A glutamate on a helix of NatA, an ABC transporter ATP-binding protein from Jeotgalibaca dankookensis, juts into the site examined here. A hydrophobic patch lies beside it, with arginines farther along. The binder is a 121-residue nanobody. Every structure is computed, and every verdict on binding comes from a prediction of the interface, not a measurement.

Target: MRLKEGTPMFKIEGLSFQFDHEEIIQDLNFTMKSGTLACVIAPNGTGKTTLFRLIANRLKKNVGQIVIDGYDSHERVVFNSRLFFMEDAQRLTESFSALENLEVIKELWESTVDINEVVQLLQMESFQHKKVKKMSLGMRQKVLIAAAIVSDAQLLIFDEPLNALDLKNITLINALFLSLKKQGKMILLSSHNIYDLLEVTDNLYFLYQGKMRAVPNQLETIKAHYFELFN

Starting nanobody: QVQLQESGGGVVGPGGSLRLACAFSGRISSRIIPAWFRQTPGEERDFVAAIFIRTGRTSYGDFVEGRFTITRDNAKNTVNLQMNFLKPEDTADYYCAAIVLDEFGEIYEYWGQGTQVTVSS

The two are predicted to dock like this:
């Protein structure tokens, strides 16, 4: 049984990143407590994916500190074992089935999660043996979400996780996100379709001028602030 | 980067046996999932076998039906596929593959060049 008191913890302090003389992330500060979901909203090209790559140790930051559960990001093996980020469903092994990809993730993250339970929760029984290369975008997206769950990582990072999904599957995945929060997981995601995420989002942020700006999680306030900042 | 080289392919009669080997350029660690696939012309690659280094568990494609065994040879740094009771439908190019988790937390797949197995009377 996990305590609710915000352990493990995710923290970013003073993060900056520059590409080609352009500052993409500028003295960014951000924290998450265990069992929370944070949603990052911004137009494409504003740096959401860059931020996620920096968190996942795939881009070298200029300055700043990133910590998960007390482990600094330069302790790469132990730090990266605490998170899961698959930037694109195309990063799945396309010659393997869904089930085989999940077995790979379970092995690599040293997870004890029951794959069959995840397949059932995501209603993947009918295509679990299908090669990923033969799947629709929506099927691939479900495999990516399943992989994150199977990893049993403490921080789950999703770039547009509900894209390509119909309303039934969006409802299913939101219920799954609520369950993951109850298990103490931290979920960090982006989305352009906030309507589908309002009920599961604890903390909502705009990524604006290289910083995280907290926004009240109320639809009309979100729409007004979005238009004010990005239009 | 991991380099893979298959060997052991050839021609055998029905019911015969062959042993394929896949030599790895680097140490096979728990960050690597070795696997075998096969492919016939005009078809997609089929999963044959994988070995999960950390747990020792193995997984096989349905068509294997207990006839093939994947093993690891630490001394030779190889992953081997013992194929018994071969059937004409096992005729294919056999590929060694590796799924690798790198030090940056990214997953890559690497493939060998393949070795031909022909089962004919």
């Amino acid at each position: 049984m996990r305590l609710k008191e915000g352990t493990p913890m995710f923290k970013i302090e003073g993060l900056s990143f520059q590409f080609d003389h352009e500052e993409i992330i500028q003295d960014l500060n951000f924290t998450m407590k265990s069992g929370t979901l944070a949603c990052v909203i911004a137009p494409n090209g504003t740096g959401k994916t860059t931020l996620f790559r920096l968190i996942a140790n795939r881009l070298k930051k200029n300055v700043g500190q990133i910590v998960i559960d007390g482990y600094d990001s330069h302790e790469r093996v132990v730090f990266n074992s605490r998170l899961f980020f698959m930037e694109d469903a195309q990063r799945l092994t396309e010659s393997f089935s869904a089930l085989e990809n999940l077995e790979v993730i379970k092995e690599l993250w040293e997870s004890t999660v029951d794959i069959n339970e995840v397949v059932q929760l995501l209603q993947m029984e009918s295509f679990q043996h299908k090669k990923v290369k033969k799947m629709s975008l929506g099927m691939r997206q479900k495999v990516l979400i399943a992989a994150a769950i199977v990893s049993d990582a403490q921080l789950l990072i999703f770039d547009e996780p509900l894209n390509a999904l119909d309303l039934k599957n969006i409802t299913l995945i939101n219920a799954l996100f609520l369950s993951l929060k109850k298990q103490g997981k931290m979920i960090l995601l982006s989305s352009h379709n906030i309507y589908d995420l309002l009920e599961v989002t604890d903390n909502l942020y705009f990524l604006y001028q290289g910083k995280m700006r907290a926004v009240p999680n109320q639809l009309e306030t979100i729409k007004a602030h979005y238009f004010e900042l990005f239009n | 980067q991991v380099q893979l080289q298959e060997s052991g392919g050839g021609v055998v009669g029905p019911g015969g046996s062959l042993r394929l080997a896949c030599a790895f350029s680097g140490r096979i660690s728990s960050r690597i999932i070795p696997a075998w696939f096969r492919q016939t012309p005009g078809e997609e690659r089929d999963f044959v076998a994988a070995i999960f280094i950390r747990t020792g568990r193995t997984s096989y494609g349905d068509f294997v039906e207990g006839r093939f065994t994947i093993t690891r040879d630490n001394a030779k740094n190889t992953v081997n596929l013992q194929m018994n009771f071969l059937k004409p439908e096992d005729t294919a190019d056999y590929y060694c593959a590796a799924i690798v988790l790198d030090e940056f937390g990214e997953i890559y797949e690497y493939w060998g060049q393949g070795t031909q197995v022909t089962v004919s009377s």

Numbering runs sequentially along each chain, without an antibody scheme. At the start, CDR2 meets that glutamate, the target's Glu107, while CDR3 runs from the target's Leu108 and Trp109 toward its Arg58 and Arg76. Each round mutates the working design, the best so far. Mutated residues are always the nanobody's, and the partners they contact are the target's.

## Round 1: Arg54 and Ile107

Arg54→Asn replaces a CDR2 residue that salt-bridges the target's Glu107, and Ile107→Trp a CDR3 residue resting on Leu108. What does the pair do to predicted affinity?

It lowers it. Asn54 keeps a backbone hydrogen bond to Glu107 but loses the salt bridge, while Trp107 reaches Met86, Ile105 and Thr93. The lost charge may outweigh the added packing, though either mutation could be responsible.

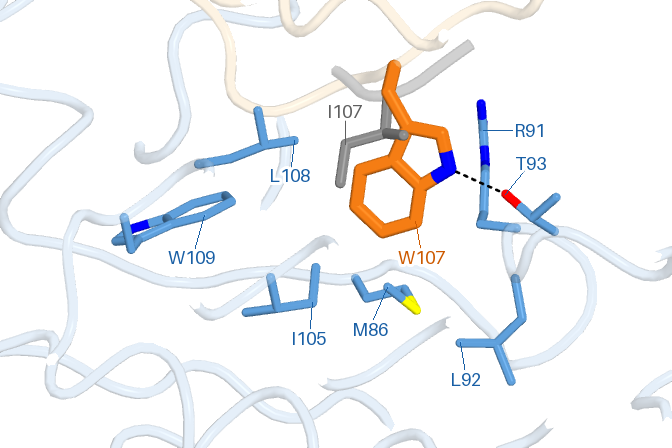
Ile107→Trp near the target's Met86, Thr93 and Ile105, with the old side chain gray, the new one orange and target residues blue. The close-ups each come from a single predicted structure, whose polar contacts are dashed; the text follows the consensus of the predictions, so the two can differ.

## Round 2: Ser30 and Arg54

Ser30→Ile changes a CDR1 residue that grazes Leu108, and Arg54→Ser removes the arginine paired with Glu107. Does this raise, lower or preserve modelled binding?

It lowers it. Ile30 only brushes Val77, and Ser54 offers Glu107 hydrogen bonds in place of a salt bridge. Both setbacks so far remove Arg54, suggesting that this acidic surface prefers a positive partner, but neither tests it alone.

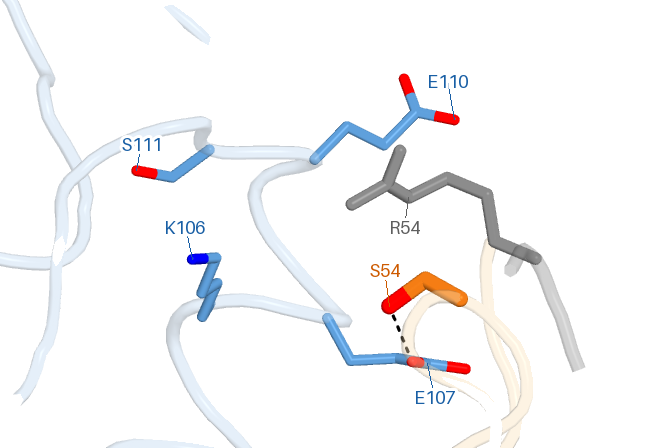
Arg54→Ser beside the target's Glu107 and Glu110.

## Round 3: Thr55

Thr55→Gln lengthens a CDR2 side chain that hardly reaches Glu107. Is the variant predicted to bind more tightly than the working design?

Yes, it is. Gln55 hydrogen-bonds to Glu107 through both backbone and side chain, and the nanobody's Arg54 gains a salt bridge to Glu110. Glutamine's longer reach probably brings its amide to a carboxylate that threonine could not engage. The mutation carries forward.

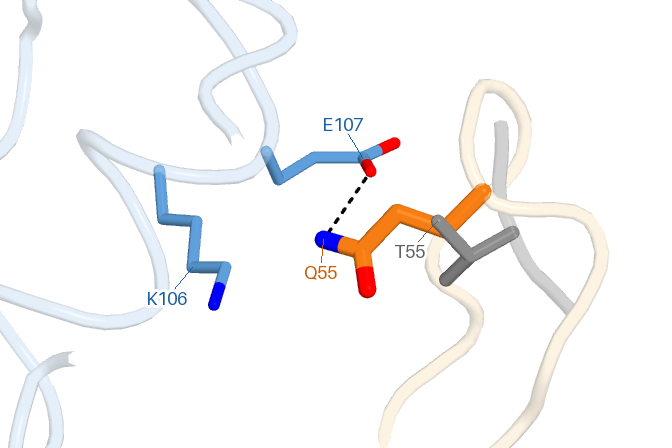
Thr55→Gln with the target's Lys106 and Glu107.

## Round 4: Arg31 and Phe52

Arg31→Tyr alters a CDR1 residue in light contact with Val77 and Leu108, while Phe52→Lys replaces a CDR2 ring lying against Glu107. Do they damage predicted binding?

They do, severely. The complex cannot be modelled with confidence, so there are no new contacts to interpret and no way to divide the blame.

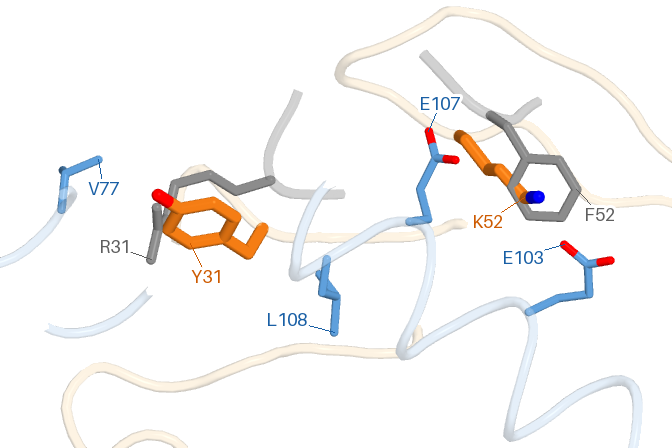
Phe52→Lys and Arg31→Tyr with the target's Val77, Glu103, Glu107 and Leu108.

## Round 5: Ile53

Ile53→Pro changes a CDR2 residue whose backbone hydrogen-bonds to Glu107. Does it make the nanobody a weaker binder in the model?

Yes, weaker. Pro53 merely presses against Glu107, and the nanobody's Gln55 loses its backbone bond too. Proline has no amide hydrogen to donate, which likely explains the cost. New salt bridges from the nanobody's Arg54 and Arg57 to Glu107 do not compensate.

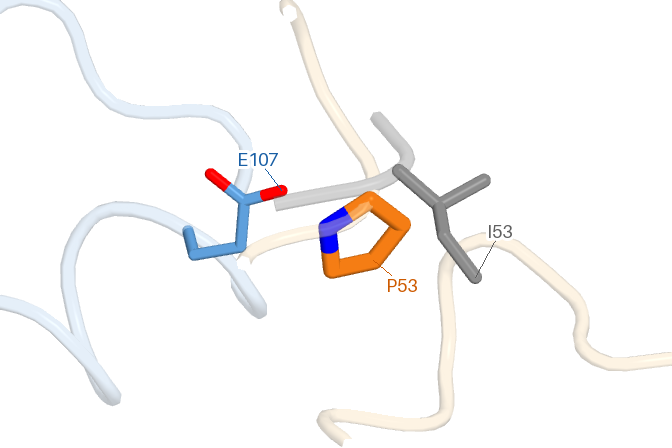
Ile53→Pro next to the target's Glu107.

## Round 6: Ser30 and Glu109

Ser30→Leu enlarges the residue skimming Leu108, and Glu109→Gln neutralizes a CDR3 residue loosely touching Thr93, Glu94 and Ser95. What happens to computed affinity?

Nothing meaningful. Gln109 hydrogen-bonds to Thr93, while Leu30 finds no lasting partner. An exposed hydrogen bond may gain little over one to water. The working design stays as it is.

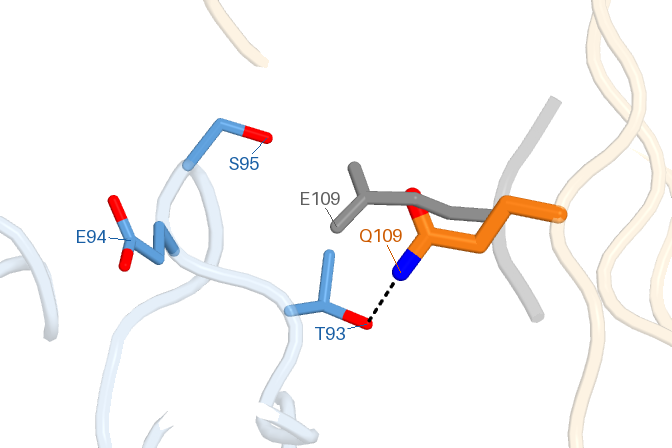
Glu109→Gln beside the target's Thr93, Glu94 and Ser95.

## Round 7: Phe52 and Phe104

Phe52→Tyr adds a hydroxyl to the ring on Glu107. Phe104→Asn replaces a CDR3 ring that leans on Arg76 and bonds to Asn80 through its backbone. Is predicted binding raised, lowered or preserved?

It is raised. Tyr52 covers the target's Glu103 as well as Glu107. Asn104 keeps the Asn80 bond and adds one to the backbone of Asn57. A small amide plausibly suits this polar corner, though the credit cannot be split. Both mutations carry forward.

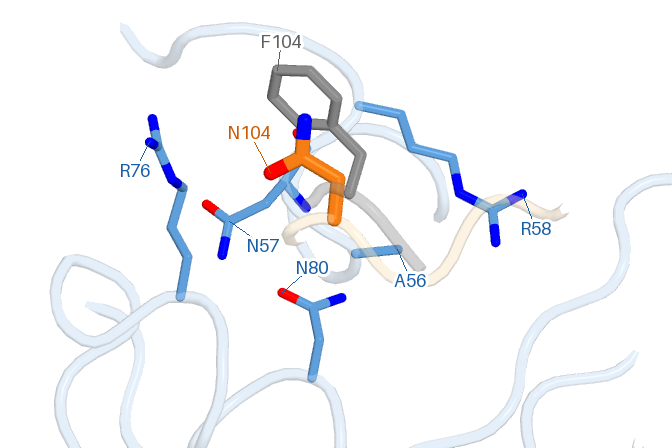
Phe104→Asn among the target's Asn57, Arg58, Arg76 and Asn80.

## Round 8: Arg57, Leu101 and Asn104

Arg57→Pro removes CDR2's salt bridge to the target's Glu103. In CDR3, Leu101→Trp enlarges the residue against Leu108 and Trp109, and Asn104→Ser shortens the one bonded to Asn57 and Asn80. Does this variant bind more tightly in the prediction?

No, it is predicted to be far weaker. Pro57 loses touch with the target and Ser104 makes only glancing contacts, although Trp101 extends to Asn80 and Ser81. Proline may distort CDR2, or tryptophan may crowd CDR3.

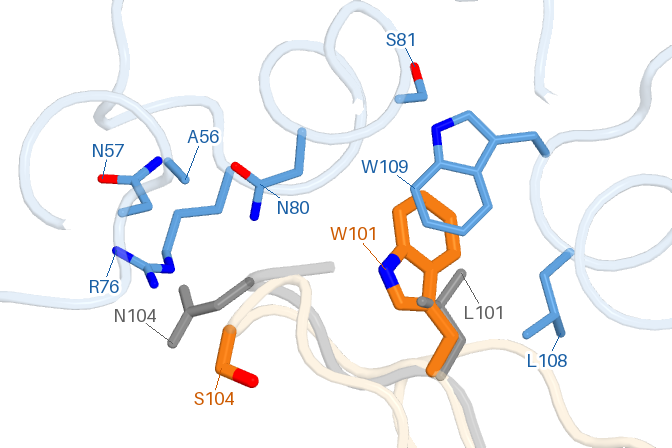
Asn104→Ser and Leu101→Trp near the target's Asn57, Asn80, Leu108 and Trp109.

## Round 9: Asn104

Asn104→Gln adds a methylene to the residue that hydrogen-bonds with Asn57 and Asn80. Does that harm modelled binding?

It does, badly. Gln104 lies against Arg58 and loses those hydrogen bonds. The amide is chemically the same, so its placement seems to be the problem. Bulk alone is a poor explanation, since this position once held phenylalanine.

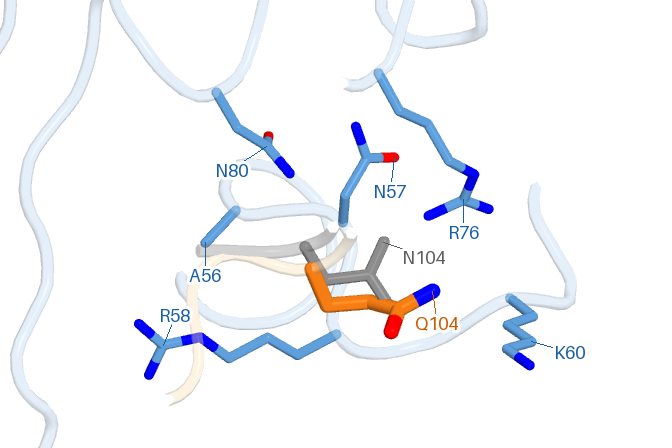
Asn104→Gln with the target's Asn57, Arg58 and Asn80.

## Round 10: Ile33, Gly105 and Glu109

Ile33→Val trims a CDR1 residue touching Val104, Glu107 and Leu108. In CDR3, Gly105→Tyr puts a ring where glycine grazes Arg58, Asn80 and Trp109, and Glu109→Phe puts another at the fringe of Thr93 and Glu94. Is the result a weaker predicted binder?

No, a stronger one. Tyr105 settles against Asn80, Ser81 and Trp109, Phe109 rests on Thr93, and Val33 retains Glu107 and Leu108. The rings probably bury surface that was poorly covered, but no mutation is isolated. All three join the working design.

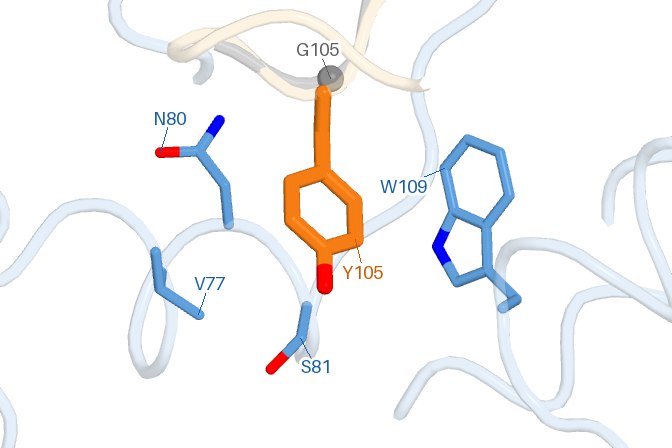
Gly105→Tyr beside the target's Asn80, Ser81 and Trp109.

## Round 11: Tyr52 and Arg57

Tyr52→Trp widens the ring spanning the target's Glu103, Val104 and Glu107, and Arg57→Tyr replaces the salt bridge to Glu103. What do they do to predicted affinity?

It holds steady. Trp52 covers the same residues, while Tyr57 packs and hydrogen-bonds against Glu103. Unless opposite effects cancel, the charge at 57 looks replaceable. Neither mutation is kept.

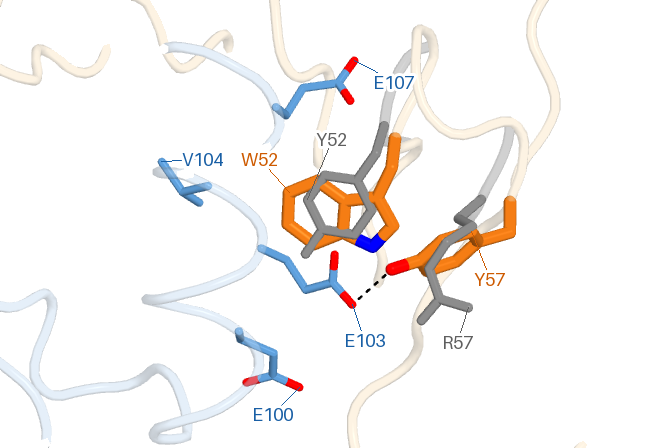
Tyr52→Trp and Arg57→Tyr facing the target's Glu103, Val104 and Glu107.

## Round 12: Ser30 and Tyr105

Ser30→Arg adds charge at a position just brushing Glu107 and Leu108. Tyr105→Leu removes the ring against Asn80, Ser81 and Trp109. Does computed binding rise, fall or hold?

It falls, even though Arg30 salt-bridges Glu110. Leu105 still meets Asn80 and Trp109, and reaches Leu83 and Arg58, but leaves Ser81. A flat ring may fit here better than a branched chain, although Arg30 could share the blame.

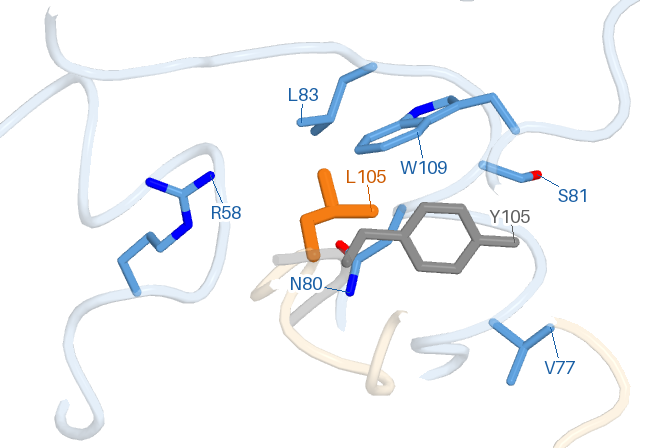
Tyr105→Leu among the target's Asn80, Ser81, Leu83 and Trp109.

## Round 13: Ile53, Val100 and Ile107

Ile53→Val shortens a residue whose backbone bonds to Glu107. Val100→Lys and Ile107→Asp charge two CDR3 positions that lightly touch Leu108, the latter also skirting Val104 and Ile105. Is tighter binding predicted?

No, much weaker binding. Val53 keeps the backbone bond, Lys100 still only grazes Leu108, and Asp107 has no stable partner. The contacts change too little to explain the drop, but unpaired charges beside a hydrophobic patch are a plausible cause.

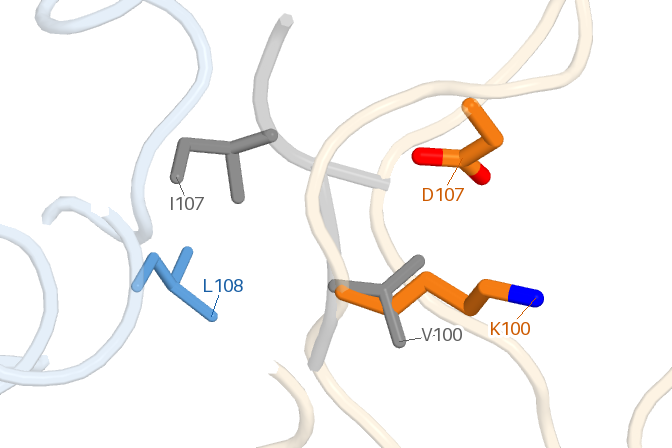
Ile107→Asp and Val100→Lys near the target's Leu108, with the old binder superimposed on the new pose.

## Round 14: Arg31, Tyr52 and Ile53

Arg31→Lys changes a residue at the edge of Leu108, Tyr52→Phe strips the hydroxyl from the ring over the target's Glu103, Val104 and Glu107, and Ile53→Val trims its backbone-bonded neighbor. Does predicted binding suffer?

It doesn't; it stays about level. Lys31 salt-bridges Glu110, while Phe52 and Val53 preserve their predecessors' contacts. The hydroxyl seems dispensable, and suspicion in round 13 shifts toward the two charges. The working design is unchanged.

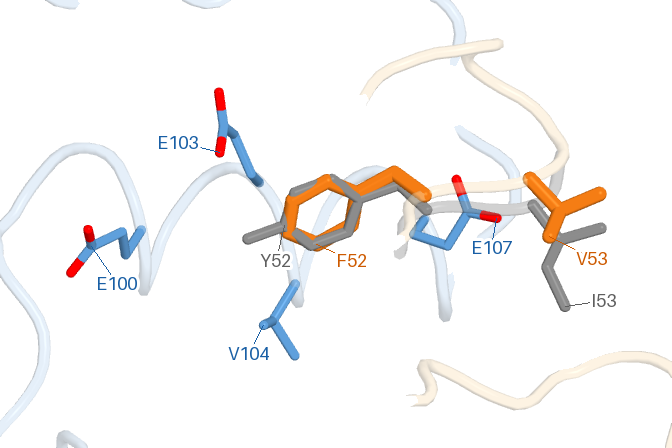
Tyr52→Phe and Ile53→Val with the target's Glu103, Val104 and Glu107.

## Round 15: Tyr52

Tyr52→Lys puts a positive charge in place of the ring across the target's Glu103, Val104 and Glu107. Does it weaken modelled binding?

Yes, greatly. Lys52 forms a salt bridge with Glu103 but abandons Val104, and the nanobody's Gln55 loses its backbone bond to Glu107 and its contacts with Glu103 and Lys106. A ring apparently seats CDR2 on the helix in a way lysine cannot, which may also explain round 4.

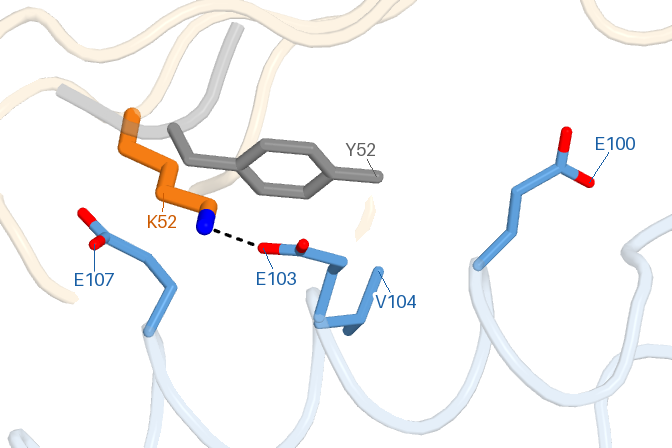
Tyr52→Lys facing the target's Glu103, Val104 and Glu107.

## Round 16: Asn104

Asn104→Ser, on its own, shortens a residue that now rests on Arg58 and hydrogen-bonds to Arg76. What does it do to expected affinity?

Very little. Ser104 keeps both contacts and bonds to the backbone of Asn57, so a short polar group seems sufficient. This points toward the other mutations in round 8, although the surrounding loop has since changed. Asn104 stays.

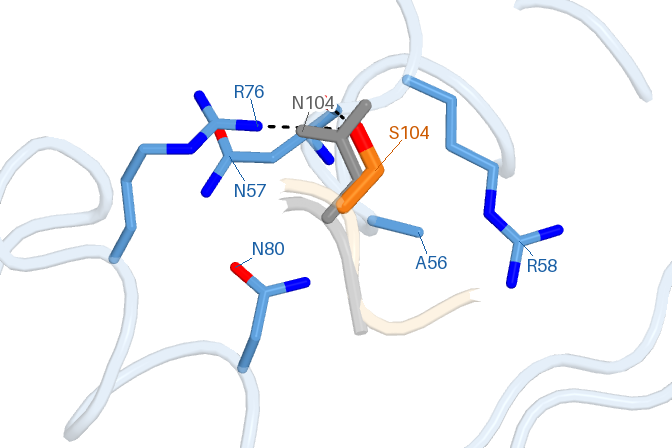
Asn104→Ser among the target's Asn57, Arg58 and Arg76.

## Round 17: Arg57, Glu103 and Tyr105

Arg57→Lys swaps the partner of the target's Glu103. In CDR3, Glu103→Leu changes a residue that grazes Arg76, and Tyr105→Pro replaces the ring on Asn80, Ser81 and Trp109. Is predicted binding raised, lowered or preserved?

It is lowered. Lys57 maintains the salt bridge and Leu103 makes backbone bonds to Arg76 and Asn80, but Pro105 loses Ser81 and Trp109, shifting toward Asn57 and Arg58. As in round 12, losing the tyrosine is a likely but unproven cause.

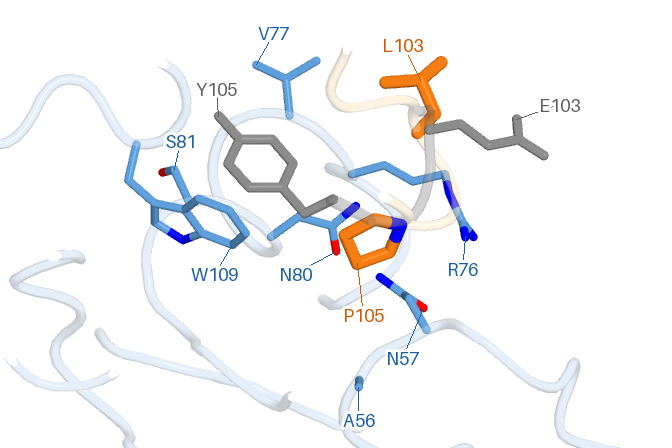
Tyr105→Pro and Glu103→Leu near the target's Asn57, Arg76, Asn80 and Trp109.

## What NatA asks of a binder

The best design comes from round 10 and carries Ile33→Val, Phe52→Tyr, Thr55→Gln, Phe104→Asn, Gly105→Tyr and Glu109→Phe. Its interface is modelled confidently, and it is predicted to bind far better than the start.

Final nanobody: QVQLQESGGGVVGPGGSLRLACAFSGRISSRIVPAWFRQTPGEERDFVAAIYIRQGRTSYGDFVEGRFTITRDNAKNTVNLQMNFLKPEDTADYYCAAIVLDENYEIYFYWGQGTQVTVSS

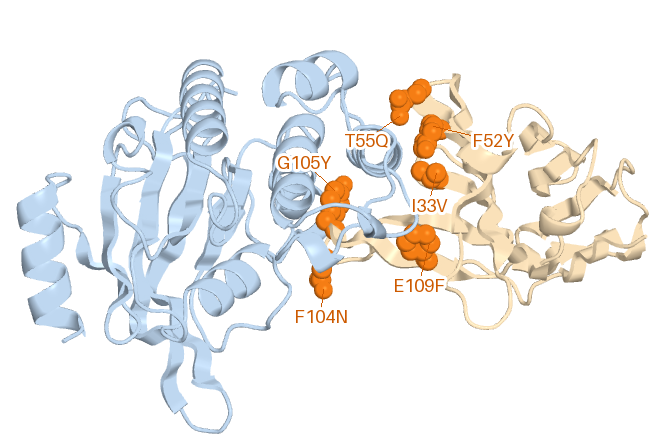
The final complex, with the target pale blue, the binder pale orange and side chains that differ from the start as orange spheres.

The predictions favor a CDR2 that surrounds the target's Glu107 with hydrogen bonds, from the backbone of nanobody positions 53 to 55 and from glutamine at 55. Position 52 needs an aromatic ring, with phenylalanine, tyrosine and tryptophan all apparently acceptable. Arginine looks worth keeping at 54, while 57 seems to accept different partners for the target's Glu103.

The nanobody's Val33, Ile99 and Leu101 cover the hydrophobic patch formed by the target's Phe96, Val104, Leu108 and Trp109. The favored CDR3 has a short polar residue at 104, tyrosine at 105 and Glu106 paired with the target's Arg58 and Arg91. Phe109 against the target's Thr93 may help too.

The clearest things to avoid in the nanobody are lysine at 52, proline at 53 and glutamine at 104, with charges at 100 and 107 also suspect. In these predictions, an extra salt bridge does not make up for lost aromatic packing or backbone hydrogen bonds.